# Side-chain changes in a minibinder against a Verruc_Plancto-restricted protein

Target, a Verruc_Plancto-restricted protein or possibly one domain of it: MSLRDDLAEVLSRDPRYPIQAYAFVLEALESTKIDKKKSRARVQPRGKAPKKGLAASRHVTGRELCEGARRLALDHYGLMAISVLALWNIRSTSDIGEIVYNLIASGDLEKTPTDSRADFDNVFTFDEALRRNYVMALDEVA

Starting minibinder, 72 residues: QSRVIKIIEKFLDILKGDKGGPIYKALEEQKEELEEYGNPKKEKKDLPQLKRALEENVENPEILELVEKLFQ

Modelled complex:
């Protein structure tokens, strides 16, 4: 079943975000899961019994997803990231939260009891995290 | 003038009948950004990023064909 078929009802019910917004958020989630898996693999030596703290959350938090979305946007669109996200009506981290919760409501994602829509509010501003001078300064050399 | 800006200018001309549209506005903003802050040494990254943005947001198949042609 295609993503468009899976999300037909969501897209009809909430016209704020086109399918590209959902595809982007889902890709950001997947890339964040991959990055977390790599980090855990480097940490755990095998002992007698697994330590519960070392198998800590495989769940991606709202903050972690927003940071993954930032990295994906810069990788895919560079200087155009803010403009491309604006095409999809993603103008703040709160919009990422709206998309996530639409996916939860449709059954395409699950939340934990500690997850909250507010976790996505003000994680960063796009001007600070994706803005032109900041991105270019990170690459400069004297 | 960089190749990425020349390609943006071609698409602005193609889309001039829809200057109020979101794609036209995004391309105008991108051109201004590249003119102000663009780095010619980053053009290899700018080109595939622009191509991806157009492929994902343009629905007209004739325009998509031009994307493939211009980014050869």
């Amino acid at each position: 079943m295609s993503l468009r078929d899976d999300l037909a009802e969501v897209l009809s019910r909430d016209p704020r975000y086109p399918i590209q917004a959902y595809a982007f958020v889902l890709e950001a989630l997947e890339s964040t899961k991959i990055d977390k898996k790599k980090s855990r693999a480097r940490v755990q030596p095998r002992g007698k019994a697994p330590k519960k703290g070392l198998a800590a959350s495989r769940h991606v938090t709202g903050r972690e997803l927003c940071e993954g979305a930032r990295r994906l946007a810069l990788d895919h669109y560079g200087l155009m990231a803010i403009s491309v996200l604006a095409l999809w009506n993603i103008r703040s981290t709160s919009d990422i939260g709206e998309i996530v919760y639409n996916l939860i409501a449709s059954g395409d994602l699950e939340k934990t009891p500690t997850d909250s829509r507010a976790d996505f509010d003000n994680v960063f501003t796009f001007d600070e995290a994706l803005r032109r001078n900041y991105v270019m300064a990170l690459d400069e050399v004297a | 003038q960089s190749r990425v800006i020349k390609i943006i200018e071609k698409f602005l001309d193609i889309l001039k009948g829809d200057k109020g549209g979101p794609i036209y506005k995004a391309l105008e903003e991108q051109k201004e950004e590249l003119e102000e802050y663009g780095n010619p040494k980053k053009e290899k990254k700018d080109l595939p990023q622009l191509k991806r943005a157009l492929e994902e947001n343009v629905e007209n198949p004739e325009i998509l064909e031009l994307v493939e042609k211009l980014f050869q």

The structures and binding outcomes described here all come from computation, and none has been measured.

The site is mostly helical. Binder helix 2 lies along a hydrophobic stretch of the target, with Glu33 and Leu34 against target Leu79, Gln30 against target Met80, and Pro22 against target Leu87. Binder helix 3 sets Gln49 and Arg52 against the rings of target His76 and Tyr77, and Leu50 against target Met80. Further along that helix, Glu56 hydrogen-bonds to target Gln20 and Tyr77, and Asn57 to target Trp88.

Each variant is made from and compared with the parent, meaning the best design so far.

## Leucine in place of Ile63

With leucine in place of Ile63, predicted binding is essentially unchanged. This position in binder helix 4 makes no lasting contact with the target in either design, and exchanging similar hydrophobic side chains there seems to matter little. The starting design remains the parent.

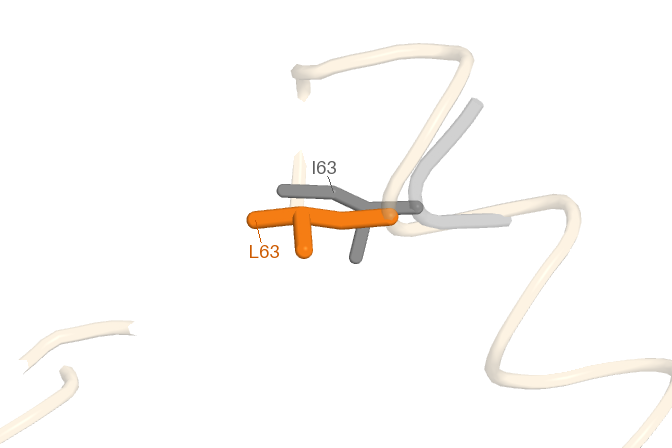
Leucine (orange) in place of Ile63 (gray), with no target residue near enough to appear in the blue used for the target in close-ups. Throughout, dashed lines are the polar contacts of just the one model drawn; the text goes by what most predictions agree on, which may be fewer bonds.

## Arginine in place of Asn57

Arginine in place of Asn57 greatly reduces predicted binding. In the parent, this helix 3 asparagine rests against target Leu87 and hydrogen-bonds to target Trp88. The variant cannot be placed reliably on the target, so its contacts are unknown. A long, charged side chain may be hard to accommodate where a compact, neutral amide meets these hydrophobic residues.

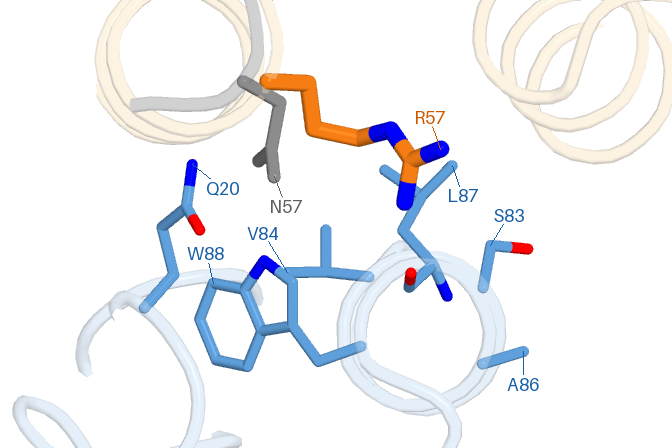
Arginine in place of Asn57, laid onto the parent's pose, near target Gln20, Ser83, Val84, Leu87 and Trp88.

## Glutamine in place of Glu33

Glutamine in place of Glu33, in helix 2, leaves predicted binding about the same. The glutamine keeps the contact with target Leu79 and also touches and hydrogen-bonds to target Arg131, while binder Asn39 reaches target Leu138. A neutral amide apparently serves as well as the acid in this parent, but the added contacts bring no clear gain and the change is not kept.

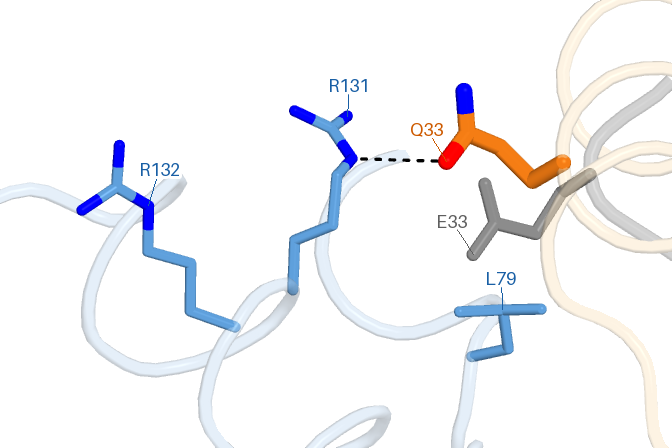
Glutamine in place of Glu33, with target Leu79, Arg131 and Arg132.

## Aspartate in place of Glu33 and serine in place of Arg52

This variant has aspartate in place of Glu33 and serine in place of Arg52, and its predicted binding is reduced. The aspartate forms a salt bridge with target Arg131, but both it and binder Leu34 lose contact with target Leu79. In helix 3, the small serine only grazes target His76 and Tyr77, which the arginine lies against. Shorter side chains may give up more packing than a salt bridge repays, though the two effects cannot be separated.

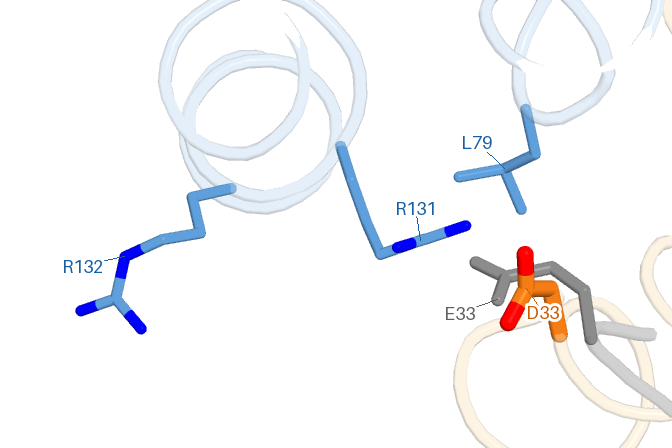
Aspartate in place of Glu33, with target Leu79, Arg131 and Arg132.

## Methionine in place of Lys42

With methionine in place of Lys42, predicted binding is greatly improved. Neither side chain holds a consistent target contact from this helix 3 position. Elsewhere, binder Leu27 comes against target Met80, and the hydrogen bonds from binder Glu29 to target Ser83 and from binder Gln30 to the target Met80 backbone disappear.

These contacts do not explain so large a gain. Removing a charge or adding hydrophobic surface might alter how the binder's helices settle. This variant becomes the parent.

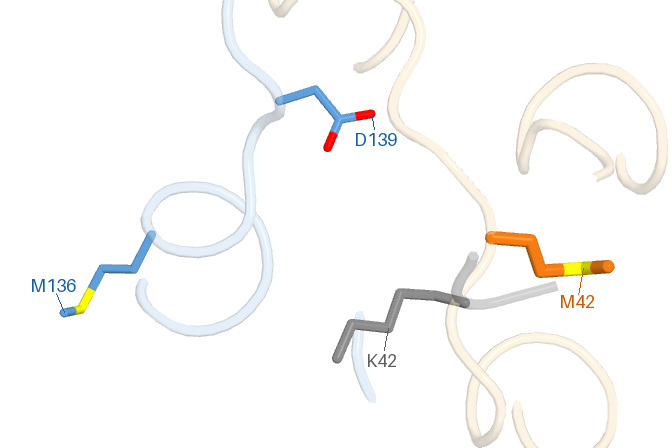
Methionine in place of Lys42, with target Met136 and Asp139.

## Leucine in place of Ile23

Leucine in place of Ile23 reduces predicted binding. Either helix 2 residue only brushes target Leu87, yet the binder shifts on the target. Binder Glu33 gains contact with target Leu79, and binder Tyr37 with target Leu79 and Arg131. Meanwhile binder Leu27 leaves target Met80, and binder Gln30 leaves target Leu79. The cost may be indirect, arising from how the differently branched side chain fits within the binder.

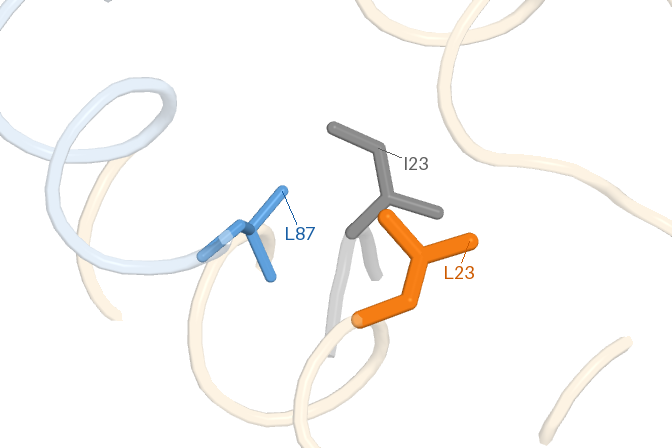
Leucine in place of Ile23, beside target Leu87.

## Tyrosine in place of Arg3 and isoleucine in place of Gln30

Combining tyrosine in place of Arg3 with isoleucine in place of Gln30 sharply reduces predicted binding. Position 3, in helix 1, has no persistent target contact before or after. In helix 2, the glutamine lies against target Leu79 and Met80, whereas the isoleucine meets target Met80 and Ser83. Binder Ile23, Met42 and Asn57 gain packing against target Leu87, Leu79 and Trp88, respectively. The contacts offer no clear reason for the loss, and either change could be responsible.

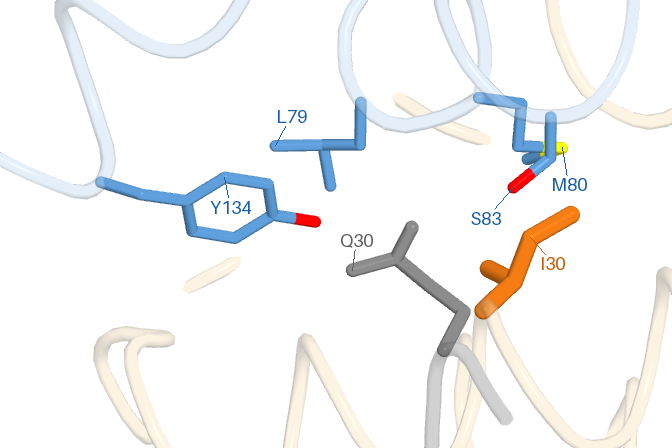
Isoleucine in place of Gln30, with target Leu79, Met80, Ser83 and Tyr134.

## Lysine in place of Glu33

With lysine in place of Glu33, predicted binding is greatly reduced. In the current parent, the glutamate forms a salt bridge with target Arg131 and both touches and hydrogen-bonds to target Tyr134. No dependable bound arrangement emerges for the variant. Since neutral glutamine is tolerated in the starting design, repulsion between the lysine and target Arg131 is a plausible cause, beyond the simple loss of the acid.

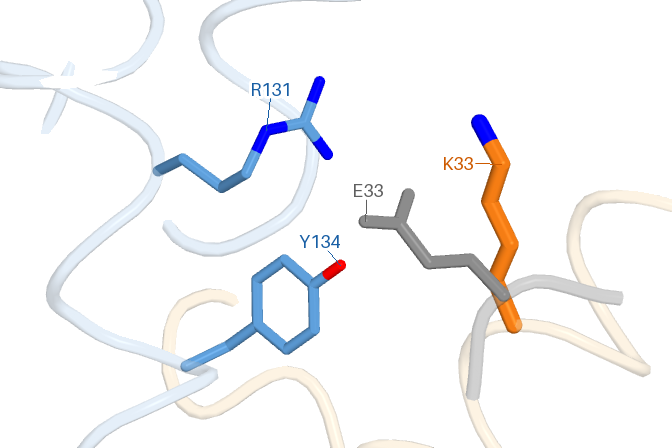
Lysine in place of Glu33, laid onto the parent's pose, with target Arg131 and Tyr134.

## Methionine in place of Ala26

Methionine in place of Ala26 improves predicted binding. From helix 2, the alanine hardly reaches target Met80, Ser83 and Leu87, while the methionine settles against target Ser83, Val84 and Leu87. Its flexible, nonpolar chain probably covers surface that a methyl group leaves open.

The binder also moves. Its Gln30 now hydrogen-bonds to target Ser83, its Leu34 meets target Met80, and its Tyr37 meets target Leu79. Binder Leu27 and Ala53 leave target Met80, and binder Gln30 leaves target Leu79. The variant, carrying Met26 and Met42, becomes the parent.

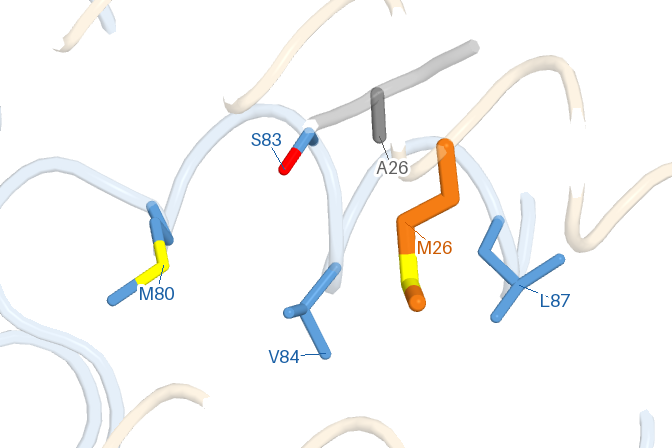
Methionine in place of Ala26, with target Met80, Ser83, Val84 and Leu87.

## Leucine in place of Ile23, alongside Met26

On the new parent, leucine in place of Ile23 again reduces predicted binding. Both side chains merely skim target Leu87 and no other contact changes, so the interface does not account for the result. The same outcome in two parents suggests that isoleucine's shape matters to the binder itself.

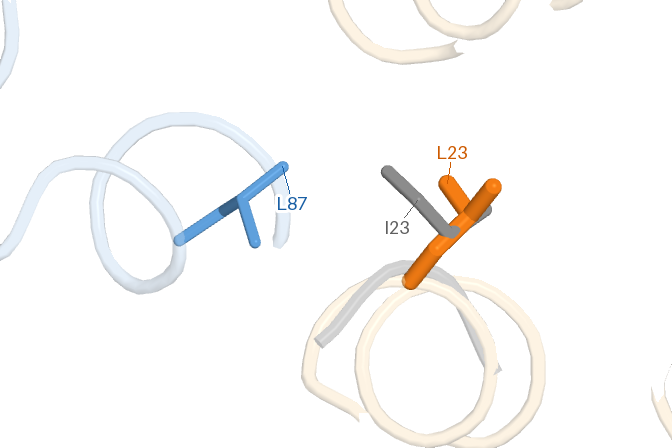
Leucine in place of Ile23, with target Leu87 nearby.

## Valine in place of Glu33 and threonine in place of Gln49

With valine in place of Glu33 and threonine in place of Gln49, predicted binding is strongly reduced. The valine touches target Arg131 but lacks the glutamate's salt bridge to it and its contact with target Leu79. In helix 3, the glutamine hydrogen-bonds to the backbone of target Leu74 and Asp75 and lies against target His76 and Tyr77. The shorter threonine keeps only the contact with target Tyr77.

Neighboring contacts rearrange too, with binder Met26 and Ala53 meeting target Met80 as binder Leu34 leaves it. The lost polar interactions are a likely cause, but neither change is tested alone.

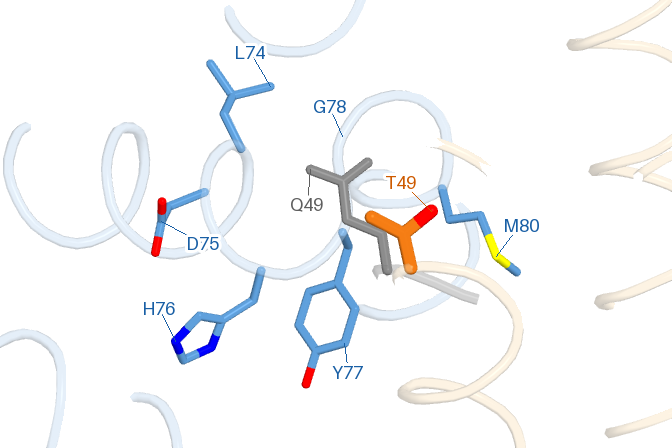
Threonine in place of Gln49, with target Leu74, Asp75, His76, Tyr77, Gly78 and Met80.

## Isoleucine in place of Pro22

Isoleucine in place of Pro22 reduces predicted binding by a wide margin. Both residues contact target Leu87, and the differences lie elsewhere. Binder Met26, Leu34 and Tyr37 lose target Val84, Met80 and Arg131, respectively, although binder Arg52 gains a hydrogen bond to target His76. Proline restricts the backbone, and it may help set the position of helix 2 along the site.

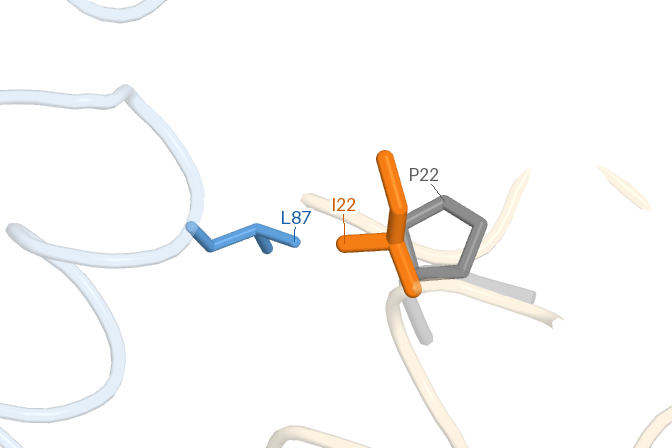
Isoleucine in place of Pro22, beside target Leu87.

## Isoleucine in place of Leu34

The variant with isoleucine in place of Leu34 has greatly reduced predicted binding. The helix 2 leucine sits against target Leu79 and Met80, whereas the isoleucine retains only a faint touch on Leu79. Binder Met26 also loses target Val84 and Leu87, and binder Ala53 loses target Tyr77. Hydrogen bonds return from binder Glu29 to target Ser83 and from binder Gln30 to the target Met80 backbone. Branching next to the backbone probably spoils a hydrophobic fit that those bonds cannot replace.

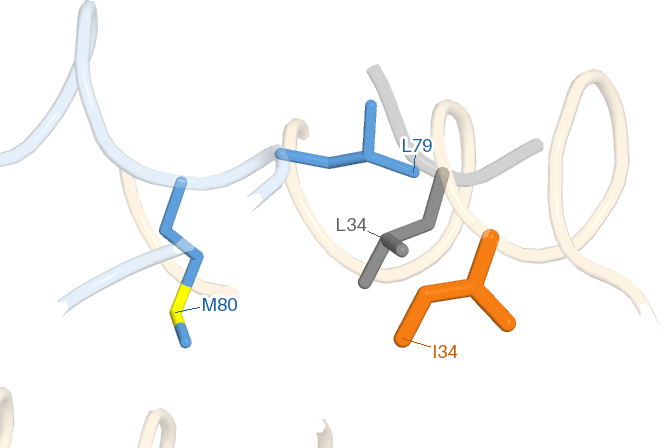
Isoleucine in place of Leu34, with target Leu79 and Met80.

## Phenylalanine in place of Asn57

With phenylalanine in place of Asn57, predicted binding is reduced. The ring spreads over target Met80, Ser83, Val84 and Leu87, but the hydrogen bond to target Trp88 is gone and the binder is repositioned. Binder Val4 and Gln49 reach target Leu79 and Gly78, and binder Arg52 hydrogen-bonds to target His76. In exchange, binder Met26, Leu34 and Tyr37 lose target Val84, Met80 and Leu79, respectively. Together with the arginine result, this suggests that position 57 suits a small polar residue.

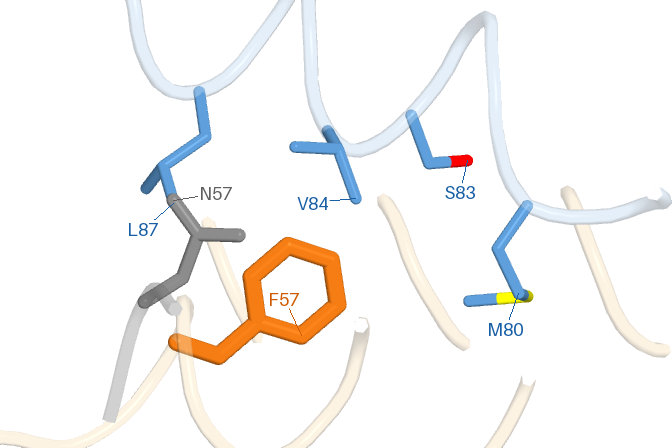
Phenylalanine in place of Asn57, with the parent laid onto the new pose, near target Met80, Ser83, Val84 and Leu87.

## Tyrosine in place of Arg52

Tyrosine in place of Arg52 severely reduces predicted binding. The parent's arginine lies against target His76 and Tyr77, but the variant's placement is too uncertain to interpret. Arginine's flexible chain and flat, charged tip often pair well with aromatic rings, and a stiffer tyrosine may be unable to reproduce that fit.

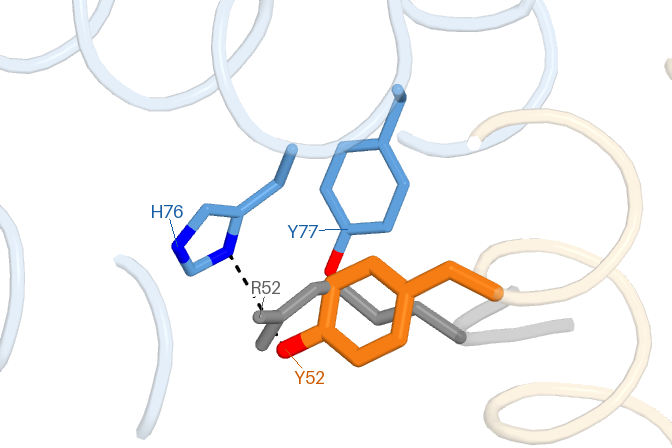
Tyrosine in place of Arg52, with target His76 and Tyr77.

## Alanine in place of Glu29 and asparagine in place of Asp46

With alanine in place of Glu29 and asparagine in place of Asp46, predicted binding is improved. In helix 2, the glutamate grazes target Ser83 and Ala86, and the alanine only Ser83. Position 46, in helix 3, stays in marginal contact with target Met80, while binder Met26 loses target Leu87.

The contacts do not explain the gain. Both changes remove negative charge beside a largely hydrophobic surface, and alanine favors a helix, but neither change can be credited alone. Both are carried forward.

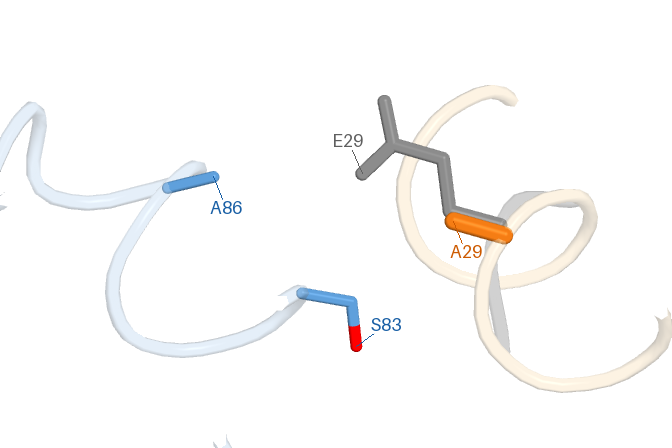
Alanine in place of Glu29, with target Ser83 and Ala86.

## Phenylalanine in place of Leu34 and leucine in place of Tyr37

Phenylalanine in place of Leu34, together with leucine in place of Tyr37, reduces predicted binding. Position 34 still contacts target Leu79 and Met80. A turn further along helix 2, the tyrosine covers target Leu79, Arg131 and Val135, whereas the leucine scarcely reaches Leu79 and Val135.

Binder Met26 and Gln30 gain packing against target Leu87 and Ser83, but binder Pro22, Glu33 and Ala53 lose target Leu87, Leu79 and Tyr77, respectively. Losing the tyrosine's broad ring may be the cost, though added bulk at position 34 could also contribute. The parent is retained.

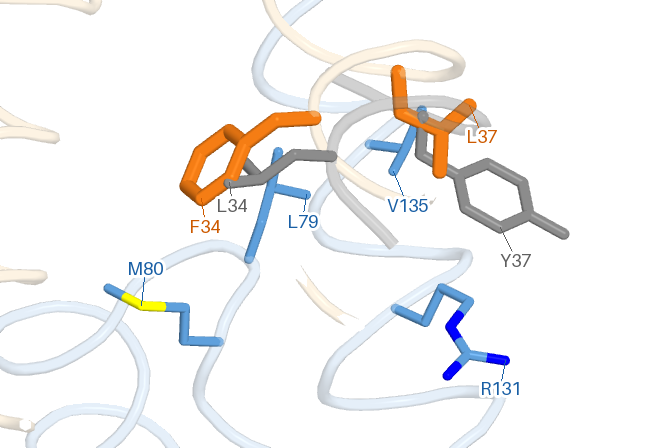
Phenylalanine in place of Leu34 and leucine in place of Tyr37, with target Leu79, Met80, Arg131 and Val135.

## The final design

The best design has methionine in place of both Ala26 and Lys42, alanine in place of Glu29, and asparagine in place of Asp46. Its predicted binding is greatly improved over the start, and its interface is modelled with confidence. In this complex, binder Met42 rests against target Leu138.

Final sequence: QSRVIKIIEKFLDILKGDKGGPIYKMLEAQKEELEEYGNPKMEKKNLPQLKRALEENVENPEILELVEKLFQ

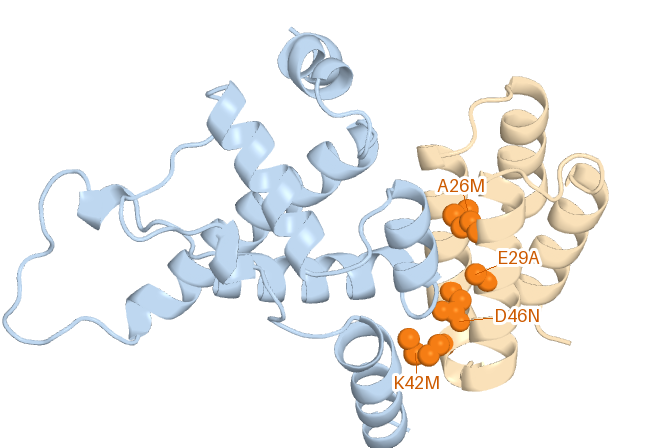
The whole final complex, with the target pale blue, the binder pale orange, and the side chains that differ from the start as orange spheres.

## What this target wants from a binder

The predictions favor well-fitted nonpolar cover from helix 2: Pro22 on target Leu87, a long, flexible Met26 on target Ser83 and Val84, Leu34 on target Leu79 and Met80, and an aromatic Tyr37 across target Leu79, Arg131 and Val135. Between them, binder Gln30 hydrogen-bonds to target Ser83, and binder Glu33 pairs with target Arg131, although glutamine does about as well at 33 in the starting design.

On helix 3, they favor polar side chains of suitable reach: Gln49 for the backbone of target Leu74 and Asp75, Arg52 for target His76 and Tyr77, and a compact Asn57 for target Trp88. Binder Leu50 meets target Met80, and binder Ala53 and Glu56 meet target Tyr77, but these positions are never varied. At the margins, methionine at 42 and the joint removal of the acids at 29 and 46 are favored for less certain reasons.

The predictions argue against lysine at binder position 33, bulky residues at 57, tyrosine at 52, isoleucine at 22 or 34, and leucine at 23. Shorter side chains at 37, 49 and 52, and isoleucine at 30, also look unfavorable, though each appears only in a paired change. Extra contacts alone do not ensure improved predicted binding, so each change is best judged by what happens across the whole interface.